# Interface mutations in an antibody Fv designed against NapD

The target was NapD from Alphaproteobacteria, a chaperone for periplasmic nitrate reductase. The site lay on its β-strands, where hydrophobic side chains mixed with polar and charged ones.

Target sequence: MARELHISSLVVHARPEAADAIRPAMARLPGIEIHGEANGKFVLTLETESEQTIVDHLNTISLLDGVLAATLVFHHVEELTEAE

Starting Fv: VH: QVQLVESGGGVVRPGRSLRLSCAASGFTFSDYEMNWVRQAPGKGLEWVAYISSDGSEKYYRDSVKGRFTISRDDSKNTLYLQMNSLRTEDTAVYYCARLLDILQLDPENPEQNVVWGLGTTVTVSS VL: DIVMTQSPLSLSVTPGEPASISCRSSQSLLSKFLLIELDWYLQKPGHSPQLLIYLAILRYSGVPDRFSGSGSGTEYTLKISRVEAEDVGVYYCMQKLQFPYTFGQGTKLEIK

Structure prediction before any mutation:
Amino acid sequence: MARELHISSLVVHARPEAADAIRPAMARLPGIEIHGEANGKFVLTLETESEQTIVDHLNTISLLDGVLAATLVFHHVEELTEAE
Amino acid sequence: QVQLVESGGGVVRPGRSLRLSCAASGFTFSDYEMNWVRQAPGKGLEWVAYISSDGSEKYYRDSVKGRFTISRDDSKNTLYLQMNSLRTEDTAVYYCARLLDILQLDPENPEQNVVWGLGTTVTVSS
Amino acid sequence: DIVMTQSPLSLSVTPGEPASISCRSSQSLLSKFLLIELDWYLQKPGHSPQLLIYLAILRYSGVPDRFSGSGSGTEYTLKISRVEAEDVGVYYCMQKLQFPYTFGQGTKLEIK
Repeated sequence: MARELHISSLVVHARPEAADAIRPAMARLPGIEIHGEANGKFVLTLETESEQTIVDHLNTISLLDGVLAATLVFHHVEELTEAE
Repeated sequence: QVQLVESGGGVVRPGRSLRLSCAASGFTFSDYEMNWVRQAPGKGLEWVAYISSDGSEKYYRDSVKGRFTISRDDSKNTLYLQMNSLRTEDTAVYYCARLLDILQLDPENPEQNVVWGLGTTVTVSS
Repeated sequence: DIVMTQSPLSLSVTPGEPASISCRSSQSLLSKFLLIELDWYLQKPGHSPQLLIYLAILRYSGVPDRFSGSGSGTEYTLKISRVEAEDVGVYYCMQKLQFPYTFGQGTKLEIK
């Protein structure tokens, strides 16, 4: 099967006092980039090779202490026709 | 409670000026960007102007650019719209609005992250 | 300017039945941070507009779950799974991708 590229964006709501701990924990997740942040709110993009990884990252983020919600707001899948 | 109250509307002849005010309460006004939106009688919503939270950026719809000036006085928690050289097509209800910004959400008042005033009516007629 | 085109411009719905309103933009509303900058508003008769949906799909606080938003690219849809009498008013889509912010023409929803 062709490899897939999943391109997603997430909005994370967290308690503001938890932001300094949450930021590095999310940044460590493969494929995540943080593009905006204020008052415990985060806008992230996520590039993954499967839908399951998106689910796993959402679950991990949702369980971080101080996170109130993590929501997938955009998801696009492309097929890659060459192995890389 | 978060509230926006407009004032300064009225009936004027074409070519005259009006200044609209929008008094804000219940939130830290200086933290938020603000907008004016208008609605002509029986018509749809039309965005008019924007000002950033620190007042450094201002944007206008083309039909009012050069005639209208948005400003803010954070010490009075008040947004302004100076409307010069008024035309009949400027006739509308004018709303001030704090539109949604995902990074400016107040988690303690989630239903009050978008706020519109009740509007003030401007009528331009000869 | 991004032109927003709604259809239908009015609709009449039997209470308890679904309603669907579409909004087409003249260009994609996807920001460089992959956020779809599309809001849905309801203006009830005699009232200021109230936000229903933001980022095309997220319900604003206090909005009933019978309201849902969908779409991507240049086509967006607001759905009401079962229309109630309180849903009467004019619905607007609005783009916030770039200035000037622009609204659709509005869709008037009435009860049959």

All structures and reported effects on binding were computational predictions, not experimental measurements. Numbering runs sequentially along each chain rather than by an antibody scheme. Fv residues are marked heavy or light, and all others belong to the target.

In the starting model, CDR-H3 placed heavy I102 against V11, heavy L103 against G36, E37 and K41, and heavy L105 against H13 and K41. In CDR-L1, light L30 and light I36 met F74, light F33 met H35, light L34 met T45 and F74, and light L35 met V43. Light I57 and light L58 of CDR-L2 rested on V73. Backbone hydrogen bonds joined heavy L105 to K41 and light L34 to S9. Each design was made from, and compared with, the best one so far, called the baseline.

## Design 1: heavy P107E

Heavy P107E, in CDR-H3, was favored by the calculation and entered the baseline. The proline had only grazed K41, whereas the glutamate packed against it and hydrogen-bonded to H13. An acidic side chain plausibly suited this histidine and lysine patch, although removing proline may also have relaxed the loop.

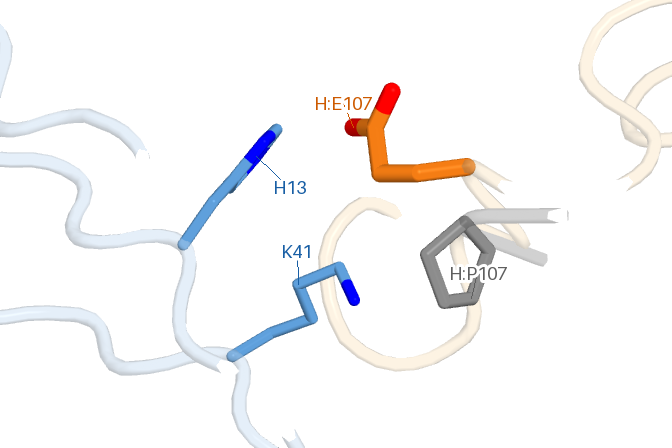
Heavy P107E is shown with target H13 and K41, with the old side chain gray, the new one orange and target residues blue. The close-ups each come from a single predicted structure, whose polar contacts are dashed; some don't hold up in repeat predictions, and the text doesn't count them.

## Design 2: heavy Q112D

Heavy Q112D left the calculation essentially indifferent, and the baseline was kept. Neither side chain at this CDR-H3 position made lasting contact with the target. Light L34 lost its contact with S8, at no evident cost.

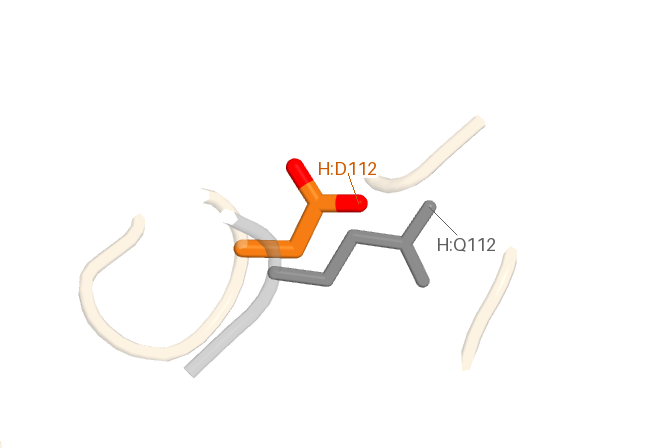
Heavy Q112D is shown, with no target residue near enough to draw.

## Design 3: light L30Y and light L58S

Light L30Y with light L58S was strongly disfavored. The leucines had covered F74 and V73, respectively, but the mutant could not be placed reliably on the target, so its contacts were unknown. Tyrosine may have crowded F74, or serine may have left V73 exposed.

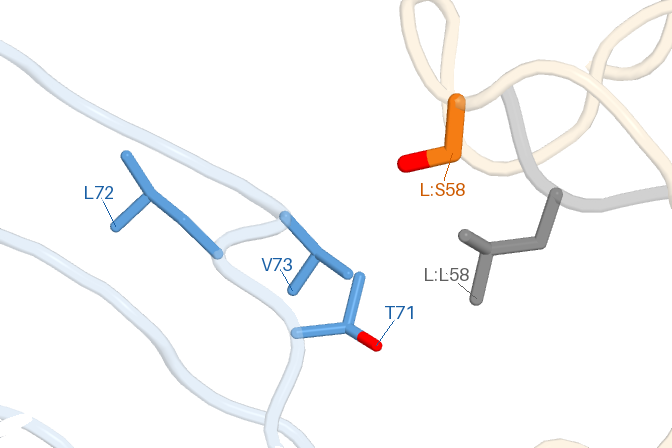
Light L58S is shown with target T71, L72 and V73.

## Design 4: heavy I102W and light I57Y

The combination of heavy I102W and light I57Y was heavily disfavored by the calculation. Heavy I102 touched V43 in the baseline model, and tryptophan reached V11 and K41 as well. The tyrosine kept the existing contact with V73. However, heavy L103 lost G36, and light L34 lost I7 and S8, suggesting that one or both rings displaced neighboring loops.

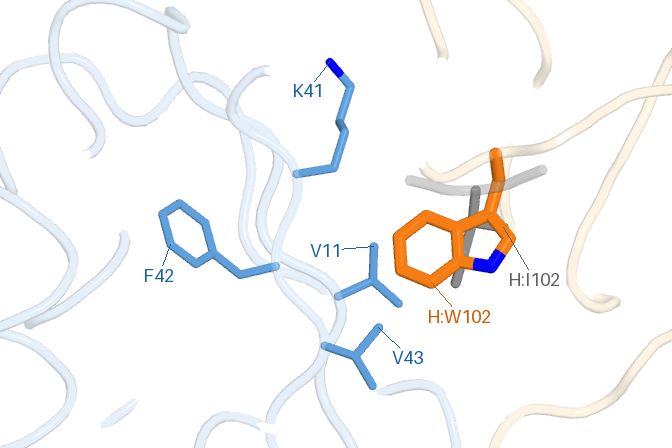
Heavy I102W is shown with target V11, K41, F42 and V43.

## Design 5: light L34H and light I57L

Pairing light L34H with light I57L was disfavored by a wide margin. Light L34 had nestled among I7, S8, T45 and F74, with its backbone bonded to S9, while light I57 had met V73. No dependable binding geometry emerged for the mutant. A polar ring may have fitted the leucine's niche poorly, but the altered branching beside V73 could also have mattered.

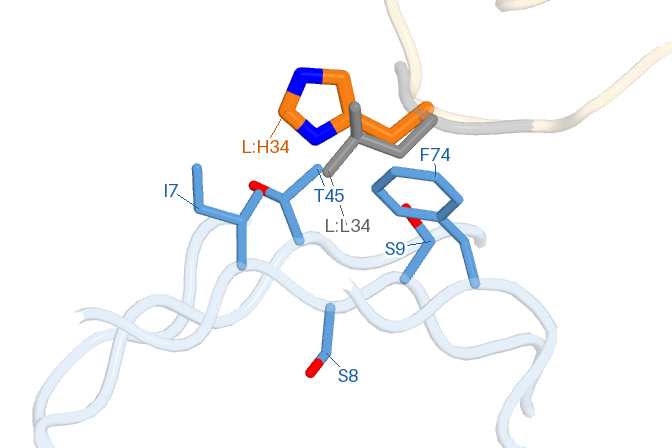
Light L34H is shown with target I7, S8, S9, T45 and F74.

## Design 6: heavy I102V and light L34G

Heavy I102V together with light L34G was also strongly disfavored. The first shortened a side chain that had touched V43, and the second removed the one lying among I7, S8, T45 and F74. The resulting complex was too uncertain to interpret. Lost packing and added flexibility from glycine offered a likely explanation, though this design did not separate the mutations.

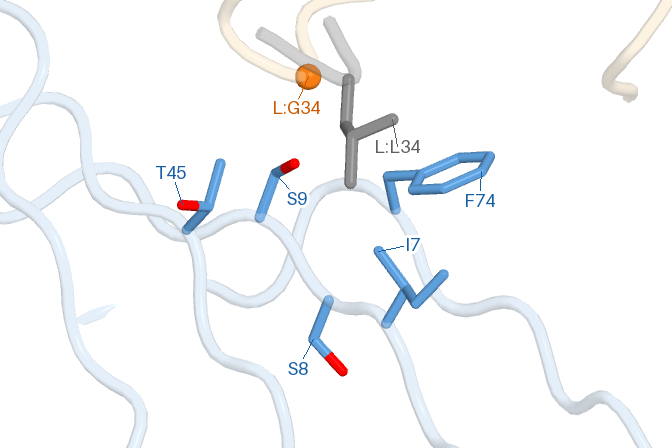
Light L34G is shown with target I7, S8, S9, T45 and F74.

## Design 7: heavy L103I and heavy E107Y

The design carrying heavy L103I and heavy E107Y was sharply disfavored by the calculation. Isoleucine retained G36 and E37 but exchanged K41 for V43. Tyrosine gave up the glutamate's contacts with H13 and K41 and lay against R15, P16 and L68, while light L58 gained T71. The new contacts apparently did not compensate for those lost around H13 and K41.

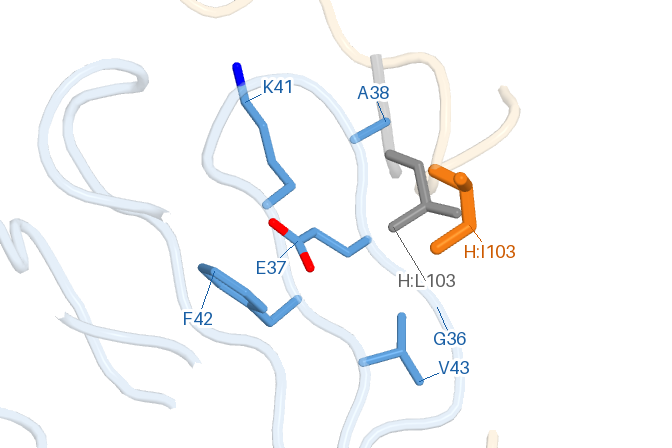
Heavy L103I is shown with target G36, E37, K41 and V43.

## Design 8: heavy L99Q and light F33R

Heavy L99Q with light F33R was favored by the calculation, and both were carried forward. Heavy position 99, in CDR-H3, had no persistent target contact before or after. Arginine kept the phenylalanine's contact with H35 and added V43, perhaps through its long aliphatic stem. Elsewhere, heavy L103 gained F42, light L34 lost F74, and heavy E107 lost its hydrogen bond to H13 while still packing there. This comparison alone could not apportion the gain.

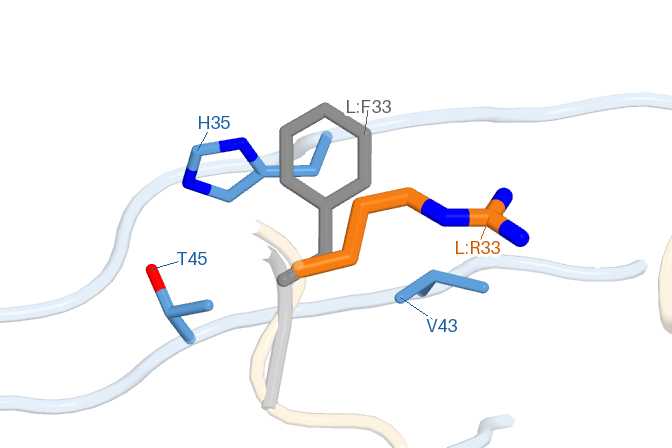
Light F33R is shown with target H35, V43 and T45.

## Design 9: heavy L103F and heavy E107L

Heavy L103F plus heavy E107L was disfavored relative to the new baseline. Phenylalanine traded F42 for A38 and formed a backbone hydrogen bond to N39, while leucine at heavy position 107 kept H13 but lost K41. Light L34 exchanged I7 for F74, and light L58 gained V11 and T71. Losing the acidic group near K41, or accommodating the larger ring, may have outweighed these additions.

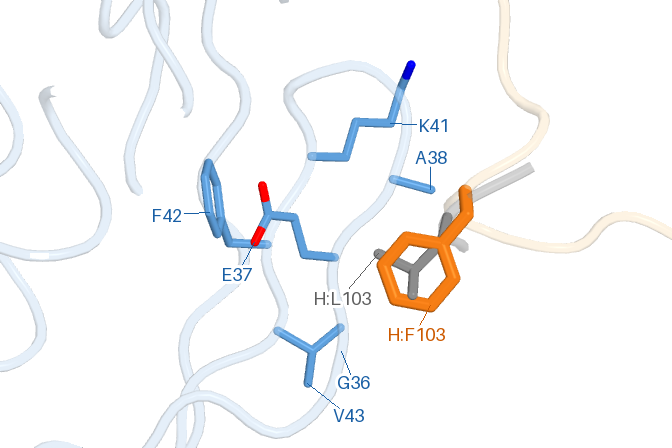
Heavy L103F is shown with target G36, E37, A38, K41, F42 and V43.

## Design 10: heavy Q112D

On the updated baseline, heavy Q112D was neither clearly favored nor disfavored, and it was not retained. Both glutamine and aspartate again lacked a stable target contact, consistent with a position outside the interface.

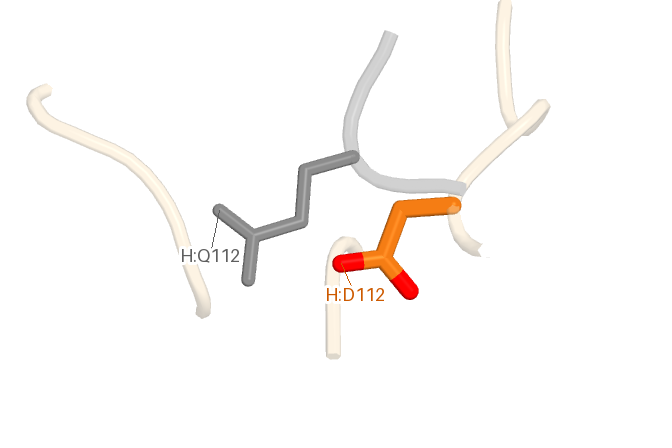
Heavy Q112D is shown without target residues, as none lay close enough.

## Design 11: heavy L103D and light L58W

Combining heavy L103D and light L58W gave a strongly disfavored design. Heavy L103 had spanned G36, E37, K41, F42 and V43, and light L58 had covered V73. The mutant had no trustworthy placement. Aspartate would remove hydrophobic packing and put negative charge near E37, while tryptophan may have been too large beside V73.

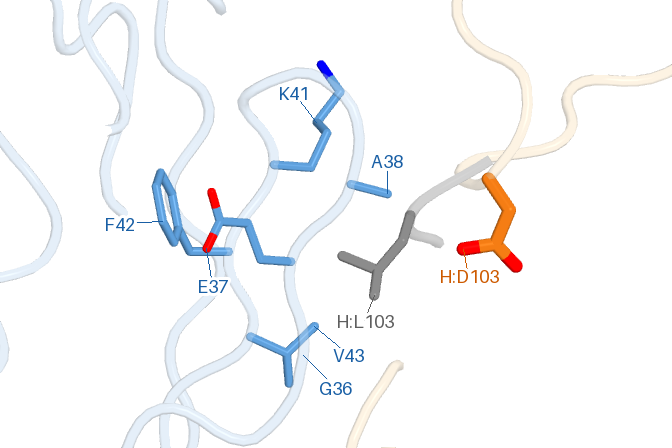
Heavy L103D is shown with target G36, E37, K41, F42 and V43.

## Design 12: light L34G and light L35F

The adjacent mutations light L34G and light L35F were strongly disfavored. Light L34 had contacted I7 and T45 and bonded to S9, and light L35 had rested on V43. The calculation could not settle how this Fv bound. Removing one side chain while enlarging the next may have distorted CDR-L1.

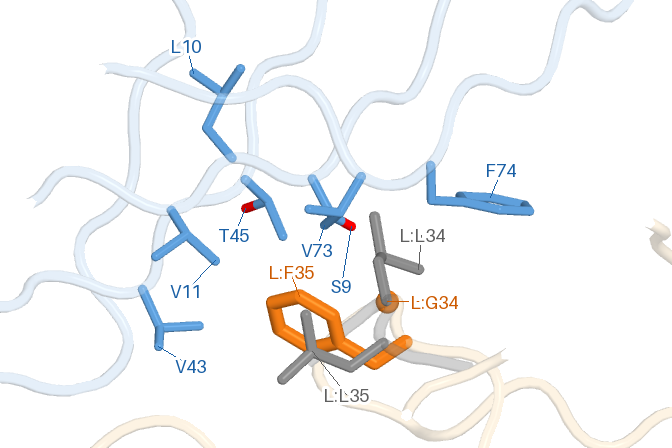
Light L34G and light L35F are shown with target S9, V11, V43, T45 and F74.

## Design 13: heavy I102V and heavy V114Y

Heavy I102V with heavy V114Y was favored by the calculation and became the baseline. Valine preserved the contact with V11 that isoleucine made in the preceding baseline. Heavy position 114, also in CDR-H3, engaged no target residue consistently in either form. The contacts did not explain the gain, and neither mutation could be credited alone. The tolerance of valine here did point toward light L34G as the liability in design 6.

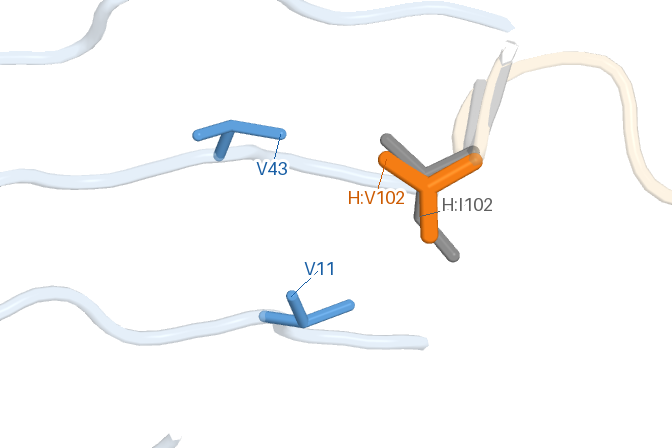
Heavy I102V is shown with target V11 and V43.

## Design 14: heavy E107Y and light R33K

When heavy E107Y was joined with light R33K, the calculation disfavored the design by a large margin. Tyrosine still lay against H13 and K41 but lacked the glutamate's charge. Lysine preserved the arginine's charge and its H35 contact but no longer touched V43. Either loss could have contributed.

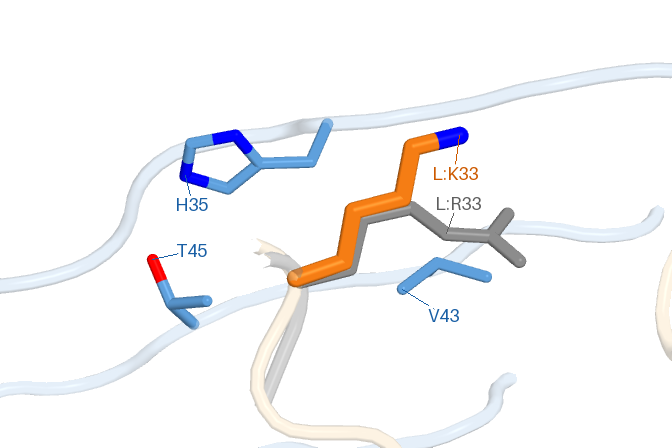
Light R33K is shown with target H35, V43 and T45.

## Design 15: light L35I

Light L35I alone was strongly disfavored. Both isomers packed against V43, so the contacts offered no explanation. Isoleucine branches closer to the backbone, which may have strained CDR-L1 next to the hydrogen bond between light L34 and S9.

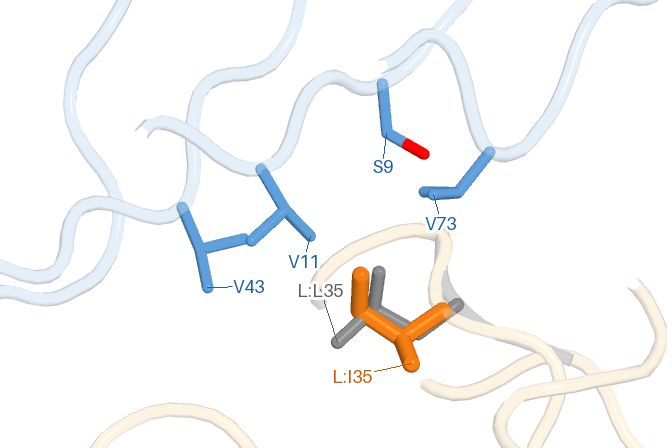
Light L35I is shown with target S9, V11, V43 and V73.

## Design 16: light R33F

The reversion light R33F was disfavored, and the baseline stood. Phenylalanine retained H35 but lost V43. This single mutation isolated a predicted benefit of arginine, plausibly its reach to V43, which neither phenylalanine nor lysine reproduced. The contribution of heavy L99Q remained unresolved.

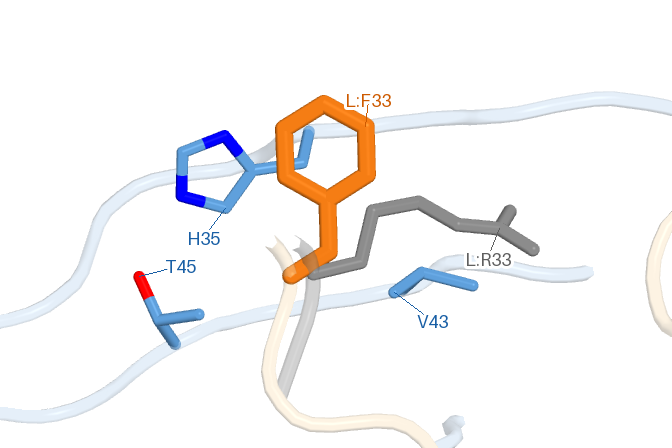
Light R33F is shown with target H35, V43 and T45.

## Final design and target preferences

Design 13 was the best overall and was strongly favored over the starting Fv, with a confidently predicted interface. It carried heavy L99Q, heavy I102V, heavy P107E, heavy V114Y and light F33R.

Final Fv: VH: QVQLVESGGGVVRPGRSLRLSCAASGFTFSDYEMNWVRQAPGKGLEWVAYISSDGSEKYYRDSVKGRFTISRDDSKNTLYLQMNSLRTEDTAVYYCARQLDVLQLDEENPEQNYVWGLGTTVTVSS VL: DIVMTQSPLSLSVTPGEPASISCRSSQSLLSKRLLIELDWYLQKPGHSPQLLIYLAILRYSGVPDRFSGSGSGTEYTLKISRVEAEDVGVYYCMQKLQFPYTFGQGTKLEIK

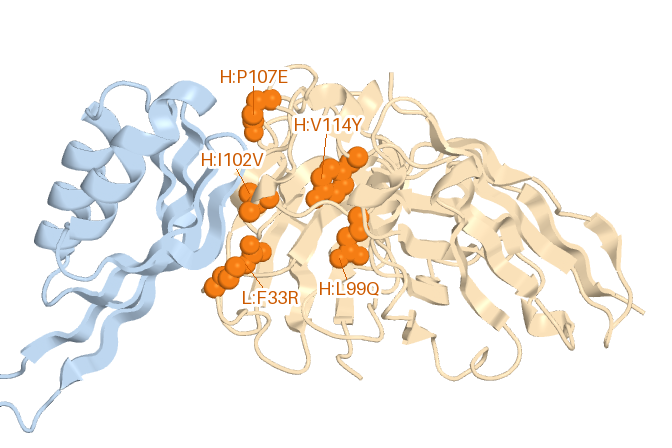
The final complex is shown with the target pale blue, the Fv pale orange and side chains that differ from the start as orange spheres.

The predictions favored moderately sized aliphatic side chains across the NapD strands. Leucine was retained at heavy 103 against G36, E37 and K41 through V43, at light 34 against I7 and T45, and at light 35 against V43. Valine or isoleucine suited heavy 102 beside V11. Light L30 and light I36 covered F74, light I57 and light L58 covered V73, and heavy L105 and light L34 made backbone hydrogen bonds to K41 and S9. Around this core, the calculation preferred glutamate at heavy 107, beside H13 and K41, and arginine at light 33, spanning H35 and V43.

The predictions argued directly against isoleucine at light 35 and a return to phenylalanine at light 33. With the caveat that the evidence came from paired mutations, they also disfavored replacing the aliphatic core with aromatic, polar or glycine residues, or exchanging heavy E107 for tyrosine or leucine, even when new contacts appeared.